Client: My target is a DUF4288 domain-containing protein: MTYSKNVAPYGWYVASYLLRFVELDQSGNDDPEKRFISWENTVLIKAQNLDEAYDKTVEIALAATEPYKGGEDGVNMQWVFEGLTDILPIYEELGDGAEIMWAEYGPRKLRNIRKRIREKSEMYQ

My starting binder is a nanobody: QLQLVESGGGLVQAGGSLRLSCTASGSPYSMGWFRQGPGKEREFVASIIWSDGTAYYVDSVKGRFTISRDNAKNTLYLQMNSLKSEDTAVYYCAAWVMTGLAPDVHWGKGTRVTVSS

Predicted starting complex, target first:
Amino acid sequence: MTYSKNVAPYGWYVASYLLRFVELDQSGNDDPEKRFISWENTVLIKAQNLDEAYDKTVEIALAATEPYKGGEDGVNMQWVFEGLTDILPIYEELGDGAEIMWAEYGPRKLRNIRKRIREKSEMYQ
Amino acid sequence: QLQLVESGGGLVQAGGSLRLSCTASGSPYSMGWFRQGPGKEREFVASIIWSDGTAYYVDSVKGRFTISRDNAKNTLYLQMNSLKSEDTAVYYCAAWVMTGLAPDVHWGKGTRVTVSS
């Protein structure tokens, strides 16, 4: 079976996007030098092609961005959609052991590679 | 509802140290410290990913402040060394809890740190 690059043969994509946490009443919320907490979410998308998968991902991300009031003081807050960080077709049928996501990292010292490793007991929240 | 209880603020001389604590009533995804100095807006200081201990700092405190956590006690710490008058602020504990597509943030009431010269 031959597959085409950027085409999911089973119609599934995995996509990741960034949200930025903003206190709306603060100054400098558009300053690229200001630090913000950010979150990267990853979702499964059923789509006929990559363009559709991209658009559906944007729609999902925007659903998370409704401004709200938080805490007892009612602070005006918003998660602001910044964009997608990745979108990958899933080339395998979904099932136990199917590869759905991959990432390449540049060369690093072995000790720094190992810093990301967590023990089984550390996986509980 | 997640409860955050802060302690450890006080008056300290420049060059001194303080340790802030914040105890959470649950298990947040991450926690952090923000501060608001006189006449200033609240700013990020440090945060930690609760599950793996990855820490982030604003540049002005790197090398002087250390964020840490104790998973068994659901307690966040901020060890503040080499304190400067610019560190004078109300320090707020914050926690992020997963609620679907984006986390909710919870704030503590704050603890005051005053650094005298």
């Amino acid at each position: 079976m031959t597959y085409s690059k950027n085409v999911a043969p089973y119609g599934w994509y995995v996509a990741s996007y960034l949200l930025r946490f903003v206190e709306l009443d603060q100054s400098g919320n558009d300053d690229p030098e200001k630090r913000f907490i950010s979150w990267e979410n990853t979702v499964l998308i059923k789509a006929q092609n990559l363009d559709e998968a991209y658009d559906k991902t944007v729609e999902i991300a925007l659903a998370a961005t409704e401004p709200y009031k938080g805490g007892e003081d009612g602070v005006n807050m918003q998660w602001v959609f910044e964009g997608l960080t990745d979108i990958l077709p899933i080339y395998e049928e979904l099932g136990d052991g199917a590869e759905i996501m991959w990432a390449e990292y540049g060369p690093r010292k072995l000790r720094n590679i190992r810093k990301r490793i967590r023990e089984k007991s550390e996986m509980y929240q | 509802q997640l409860q955050l209880v802060e302690s450890g603020g006080g008056l300290v001389q420049a060059g001194g140290s303080l340790r802030l604590s914040c105890t959470a009533s649950g298990s947040p995804y991450s926690m952090g410290w923000f501060r608001q100095g006189p006449g200033k807006e609240r700013e990020f200081v440090a945060s930690i990913i609760w599950s793996d201990g990855t820490a982030y700092y604003v540049d002005s405190v790197k090398g002087r402040f250390t964020i840490s956590r104790d998973n068994a006690k659901n307690t966040l710490y901020l060890q503040m060394n080499s304190l400067k008058s610019e560190d004078t602020a109300v320090y707020y504990c914050a926690a992020w809890v997963m609620t679907g597509l984006a986390p909710d943030v919870h704030w503590g009431k704050g603890t005051r740190v005053t650094v005298s010269s």

How does it sit on the target?

Consultant: The structures and binding outcomes here are all predictions, with no experiments behind them. Numbering is sequential along each chain, not an antibody scheme.

The binder covers a largely hydrophobic patch of strands. Its Trp96 rests on target Ile37 and Trp79, its Tyr29 and Met98 on target Trp39, and its Pro103 on both tryptophans. Binder Leu101 reaches a helix, while Val105 and Trp107 cover target Phe21. Binder Arg42, Asp59 and Lys109 form salt bridges with target Glu23, Arg35 and Glu72, respectively.

Client: That's our template until a candidate beats it. What happens to binding if we swap the binder's proline 103 to glutamine?

Consultant: Predicted binding gets weaker. Pro103 lies against target Trp39 and Trp79 and makes a backbone hydrogen bond to Trp79. The glutamine candidate has no reliable pose, so I can only infer that a flexible, polar side chain suits those rings less well.

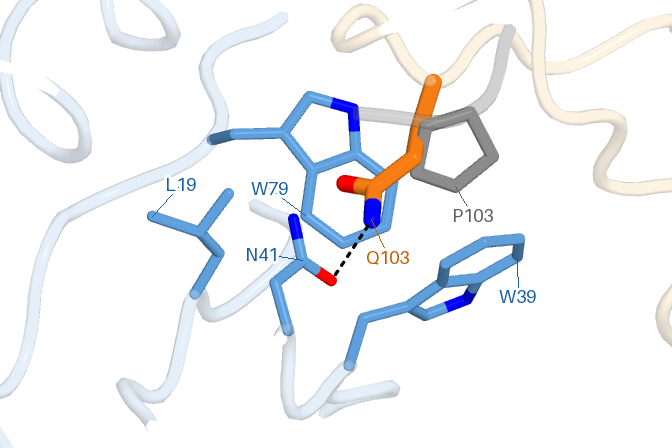
Proline 103 to glutamine, with the old side chain gray, the new one orange, and target Leu19, Trp39, Asn41 and Trp79 blue. These views use one predicted model apiece and draw its polar contacts as dashes; the text goes by what most predictions agree on, which may be fewer bonds.

Client: Is proline 103 to serine an upgrade or a downgrade?

Consultant: A predicted downgrade. This candidate can't be placed with confidence either. Serine probably offers the target's tryptophans too little nonpolar surface, and it lacks proline's backbone restraint.

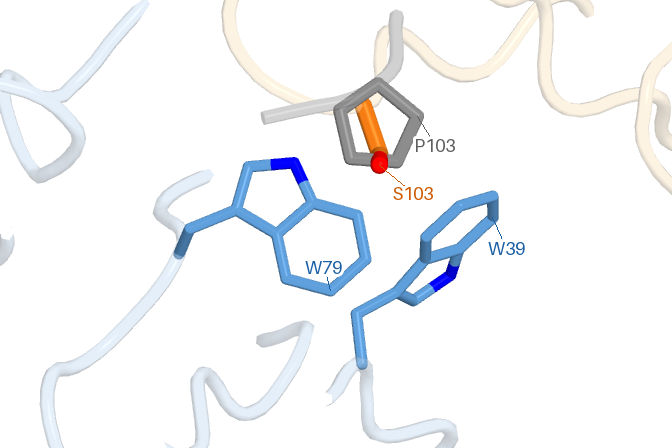
Proline 103 to serine, laid onto the earlier design's pose, beside target Trp39 and Trp79.

Client: Would serine 51 to phenylalanine strengthen the binder's grip?

Consultant: No, modelled binding stays roughly where it was. Serine only grazes target Arg118 and Glu122. Phenylalanine gains a backbone hydrogen bond to Arg118, but its ring finds no clear packing, and the template stands.

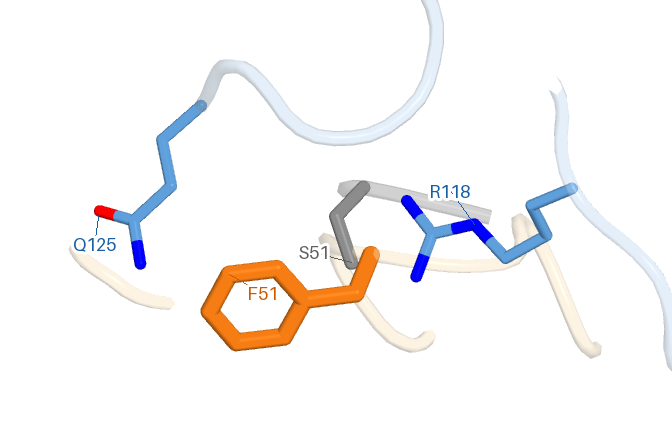
Serine 51 to phenylalanine, near target Arg118 and Gln125.

Client: Would I regret ordering tryptophan 96 to methionine with methionine 98 to glutamine?

Consultant: No, predicted binding improves, and this becomes the template. Met96 keeps target Ile37 and Trp79 and adds Trp39, while Gln98 stays against Trp39. Binder Phe34 also replaces Phe44 against target Ile37. A flexible methionine may fit better than bulky tryptophan, but neither swap can take the credit alone.

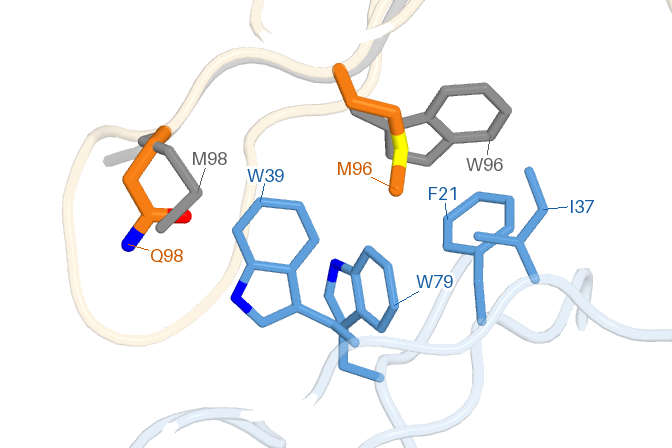
Tryptophan 96 to methionine and methionine 98 to glutamine, with target Phe21, Ile37, Trp39 and Trp79.

Client: What if we go with methionine 96 to glycine and leucine 101 to valine?

Consultant: Computed binding gets far weaker. In the template, Met96 touches target Ile37, Trp39 and Trp79, and Leu101 meets target Ala63 and Ala64 while its backbone bonds to Asn41. No trustworthy pose emerges for the candidate. Removing one side chain and shortening the other plausibly leaves gaps in the hydrophobic packing.

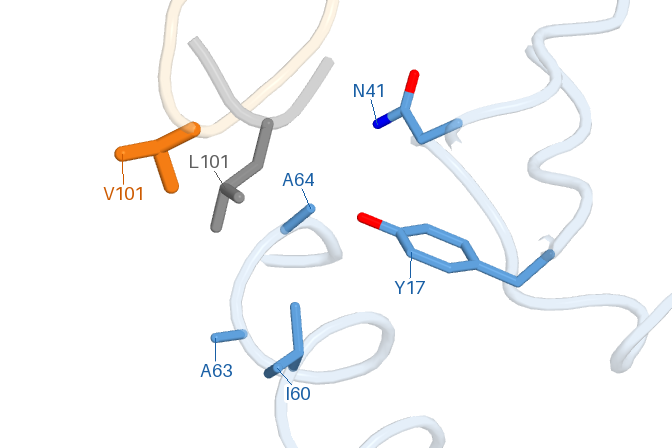
Leucine 101 to valine, with target Tyr17, Asn41, Ile60, Ala63 and Ala64.

Client: Is serine 51 to tryptophan a step up or down for binding?

Consultant: A step down, by prediction. Serine hardly reaches the target, whereas tryptophan leans on its Arg118, but binder Trp107 loses contact with target Phe21. Accommodating the large ring may disturb packing elsewhere.

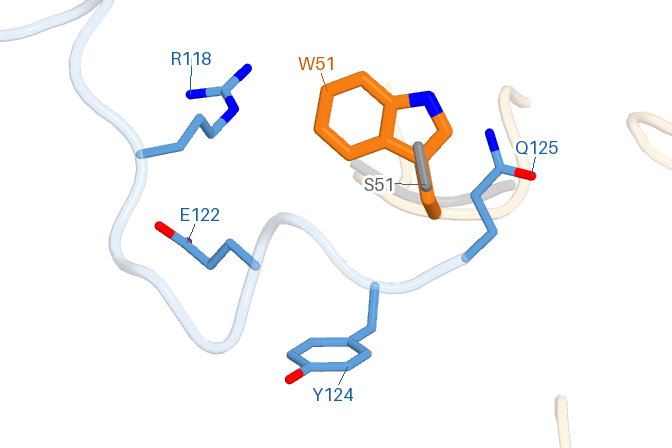
Serine 51 to tryptophan, near target Arg118, Glu122, Tyr124 and Gln125.

Client: Would alanine 102 to valine with valine 105 to threonine tighten the grip?

Consultant: No, the grip is expected to weaken. Both original residues touch target Trp79, and Val105 also meets target Phe21. The candidate's placement is uncertain. Crowding at 102 or a hydroxyl among aromatic rings at 105 could be responsible.

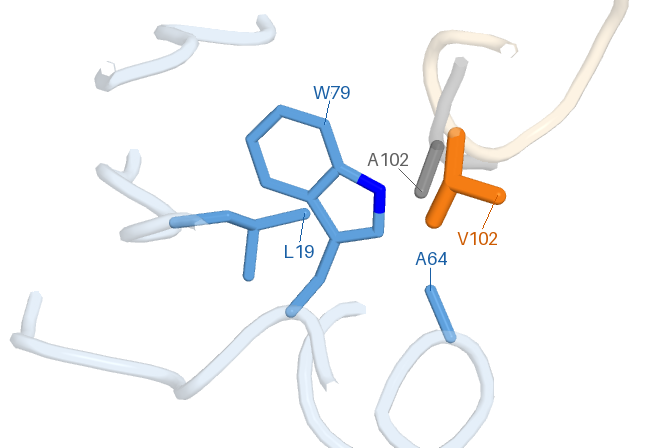
Alanine 102 to valine, with target Leu19, Ala64 and Trp79.

Client: Is serine 51 to isoleucine plus alanine 102 to proline something I'd regret ordering?

Consultant: Probably; predicted binding gets worse. Ser51 has little contact to lose, while Ala102 sits on target Trp79. Proline might distort the binder's loop, but without a dependable pose or separate swaps, that is conjecture.

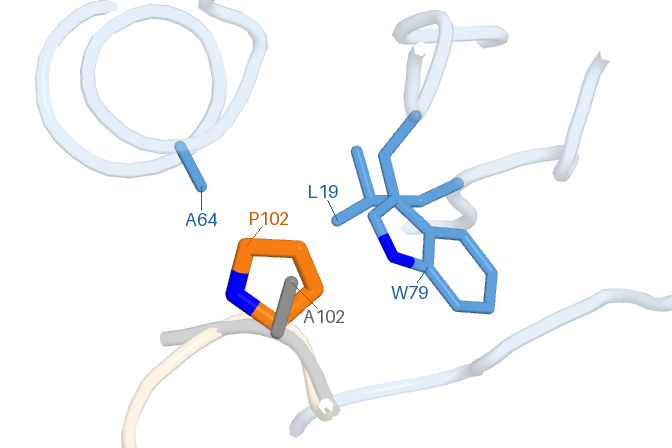
Alanine 102 to proline, with target Leu19, Ala64 and Trp79.

Client: What happens with glutamine 98 to phenylalanine and proline 103 to methionine?

Consultant: Modelled binding falls sharply. Both template residues lie against target Trp39, and Pro103 also holds target Trp79. The new contacts can't be read reliably, but larger hydrophobic side chains apparently aren't enough to suit this patch.

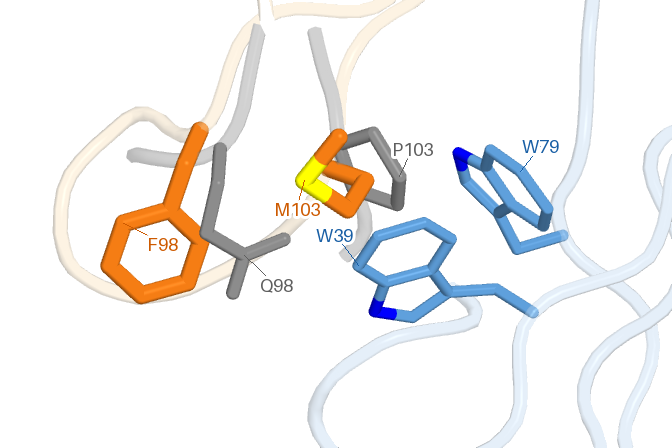
Glutamine 98 to phenylalanine and proline 103 to methionine, with target Trp39 and Trp79.

Client: Is methionine 96 to phenylalanine an upgrade or a downgrade?

Consultant: A predicted upgrade, and our new template. Phe96 keeps target Ile37, Trp39 and Trp79 and also reaches Phe21, while binder Phe44 returns to target Ile37. A single flat ring seems to fit this aromatic cluster better than methionine or the larger tryptophan.

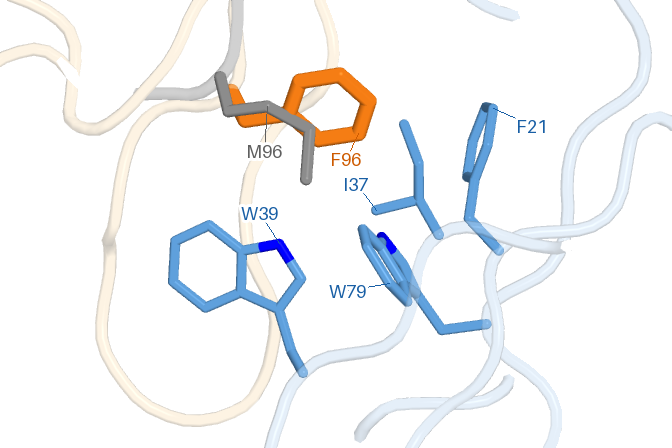
Methionine 96 to phenylalanine, among target Phe21, Ile37, Trp39 and Trp79.

Client: Would proline 103 to arginine strengthen the hold?

Consultant: No, it weakens the computed hold. Arginine still touches target Trp39 and Trp79 and adds Leu19, but loses the backbone hydrogen bond. Binder Ala102 and Val105 also leave target Trp79, and Leu101 loses its bond to target Asn41. That suggests proline organizes the surrounding loop.

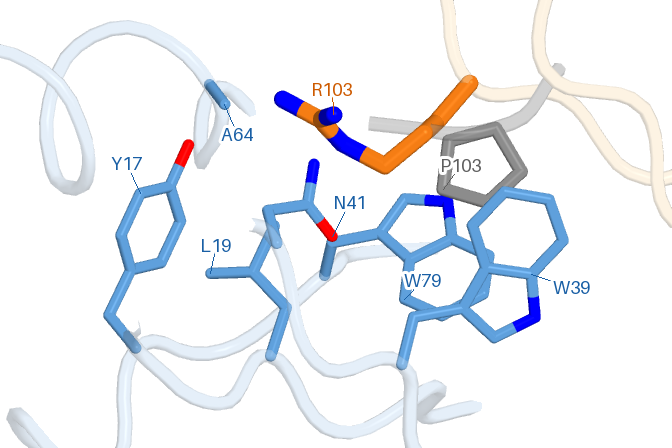
Proline 103 to arginine, with target residues including Leu19, Trp39, Asn41 and Trp79.

Client: Would I regret proline 103 to isoleucine, binding-wise?

Consultant: Probably; binding is predicted to worsen. Isoleucine preserves both tryptophan contacts and the backbone hydrogen bond, yet binder Ala102 slips off target Trp79. Proline's shape seems to matter beyond its hydrophobicity.

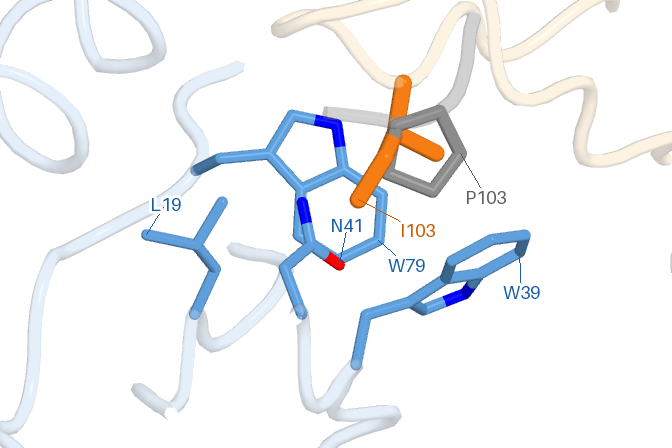
Proline 103 to isoleucine, with target Leu19, Trp39, Asn41 and Trp79.

Client: What does serine 30 to leucine do to binding?

Consultant: Nothing really; the prediction is roughly unchanged. Serine brushes target Trp39, and leucine merely brushes target Ile37. Binder Gln98 gains a hydrogen bond to target Trp39 without evident benefit, so the template stays.

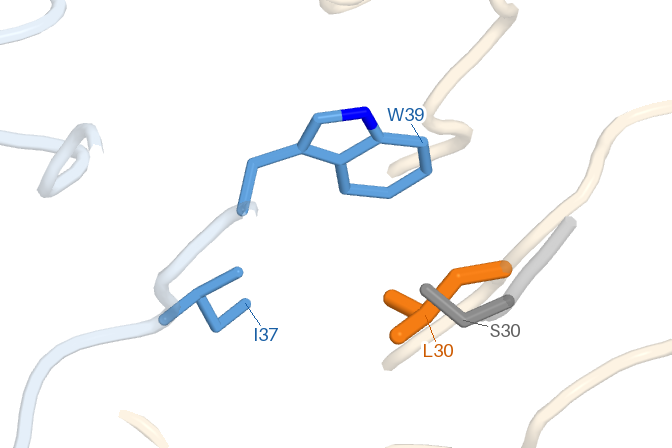
Serine 30 to leucine, near target Ile37 and Trp39.

Client: Alanine 102 to tryptophan with proline 103 to isoleucine: upgrade or downgrade?

Consultant: A modelled downgrade. Position 102 trades target Trp79 for Ala64 and Tyr68, while Ile103 keeps proline's contacts. Binder Val105 gains a backbone hydrogen bond to target Tyr68, but Leu101 loses its own to target Asn41. Isoleucine is already unfavorable alone, and tryptophan doesn't rescue it.

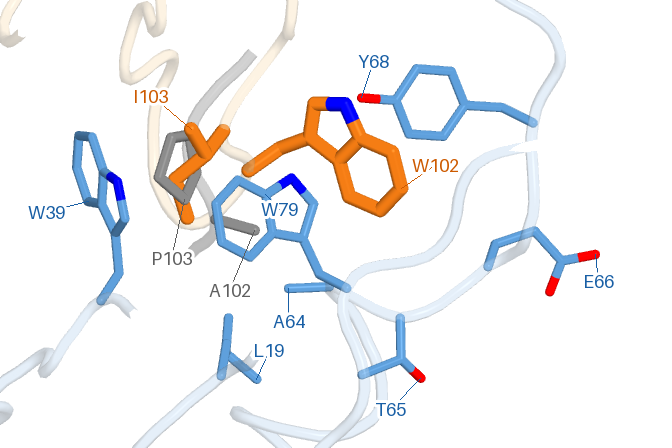
Alanine 102 to tryptophan and proline 103 to isoleucine, with target residues including Trp39, Ala64, Tyr68 and Trp79.

Client: Would tyrosine 29 to aspartate strengthen the grip?

Consultant: Yes, it strengthens predicted binding and joins the template. Both residues rest against target Trp39, so the contacts don't explain the gain.

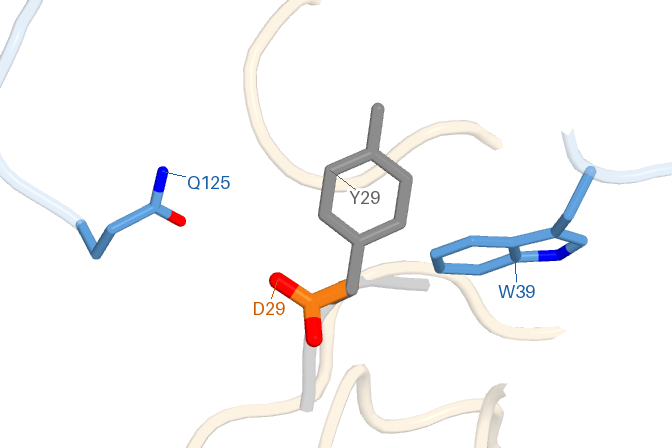
Tyrosine 29 to aspartate, near target Trp39 and Gln125.

Client: Is serine 30 to leucine with serine 51 to arginine an order I'd regret?

Consultant: No, computed binding improves, and both swaps carry forward. Leu30 settles onto target Ile37 and Trp39, where serine makes scant contact. Binder Gln98 gains a hydrogen bond to target Trp39, and binder Trp107 reaches target Gly71. Arg51 puts a positive charge near target Arg118, which would ordinarily repel it. Leucine's packing is the tempting explanation, but leucine alone is neutral on the earlier template, so the gain may depend on the combination.

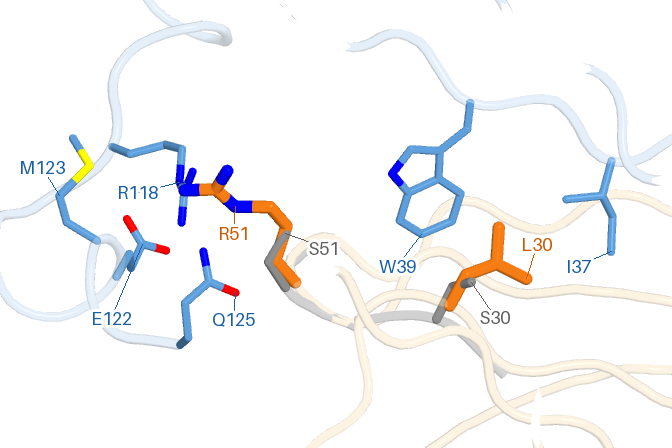
Serine 30 to leucine and serine 51 to arginine, with target residues including Ile37, Trp39, Arg118 and Glu122.

Client: What happens if we go with leucine 30 to serine and arginine 51 to isoleucine?

Consultant: Predicted binding gets weaker. Ser30 gives up the packing against target Ile37 and only skims Trp39. Ile51 removes the like-charge pairing and touches target Gln125. The lost packing may outweigh that relief, though these swaps aren't separated.

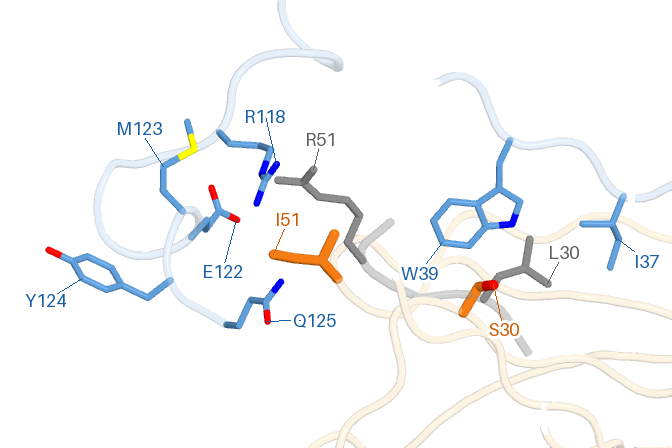
Leucine 30 to serine and arginine 51 to isoleucine, with target residues including Ile37, Trp39, Arg118 and Gln125.

Client: Which candidate comes out best overall?

Consultant: The template carrying Asp29, Leu30, Arg51, Phe96 and Gln98. Its interface is confidently modelled, and its predicted binding is far better than the starting design's.

Its sequence is: QLQLVESGGGLVQAGGSLRLSCTASGSPDLMGWFRQGPGKEREFVASIIWRDGTAYYVDSVKGRFTISRDNAKNTLYLQMNSLKSEDTAVYYCAAFVQTGLAPDVHWGKGTRVTVSS

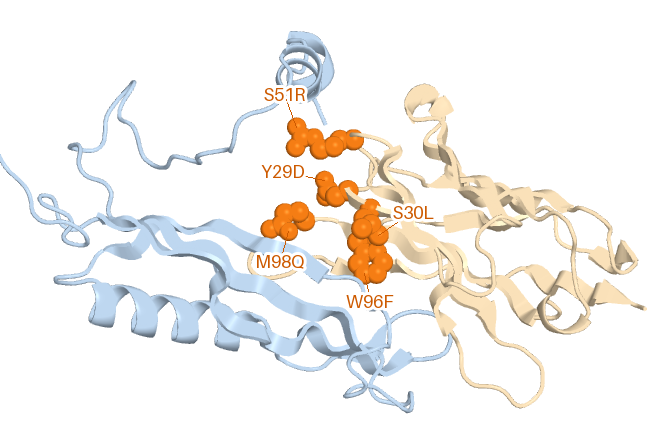
The whole final complex, with the target pale blue, the binder pale orange, and side chains that differ from the start as orange spheres.

Client: So what does this target want from a binder?

Consultant: The predictions favor closely fitted nonpolar cover over target Phe21, Ile37, Trp39 and Trp79. On the binder, that means phenylalanine at 96, touching all of them, and proline at 103, which outperforms every replacement tried. Around these they favor leucine at 101, a small alanine at 102 and valine at 105, though that evidence comes from paired swaps.

The favored binder also has Leu30 extending the packing and Gln98 hydrogen-bonding to target Trp39 and Asn41. Its Asp29 helps for unclear reasons, and its Arg51 is supported only alongside Leu30. Binder Trp107 and the salt bridges from Arg42, Asp59 and Lys109 contribute further contacts, but no swap tests them.

The predictions argue against tryptophan at 51, against shrinking 96 and 101 together, and against swaps that gain a new contact while pulling the binder's loop away from target Trp79 and Asn41.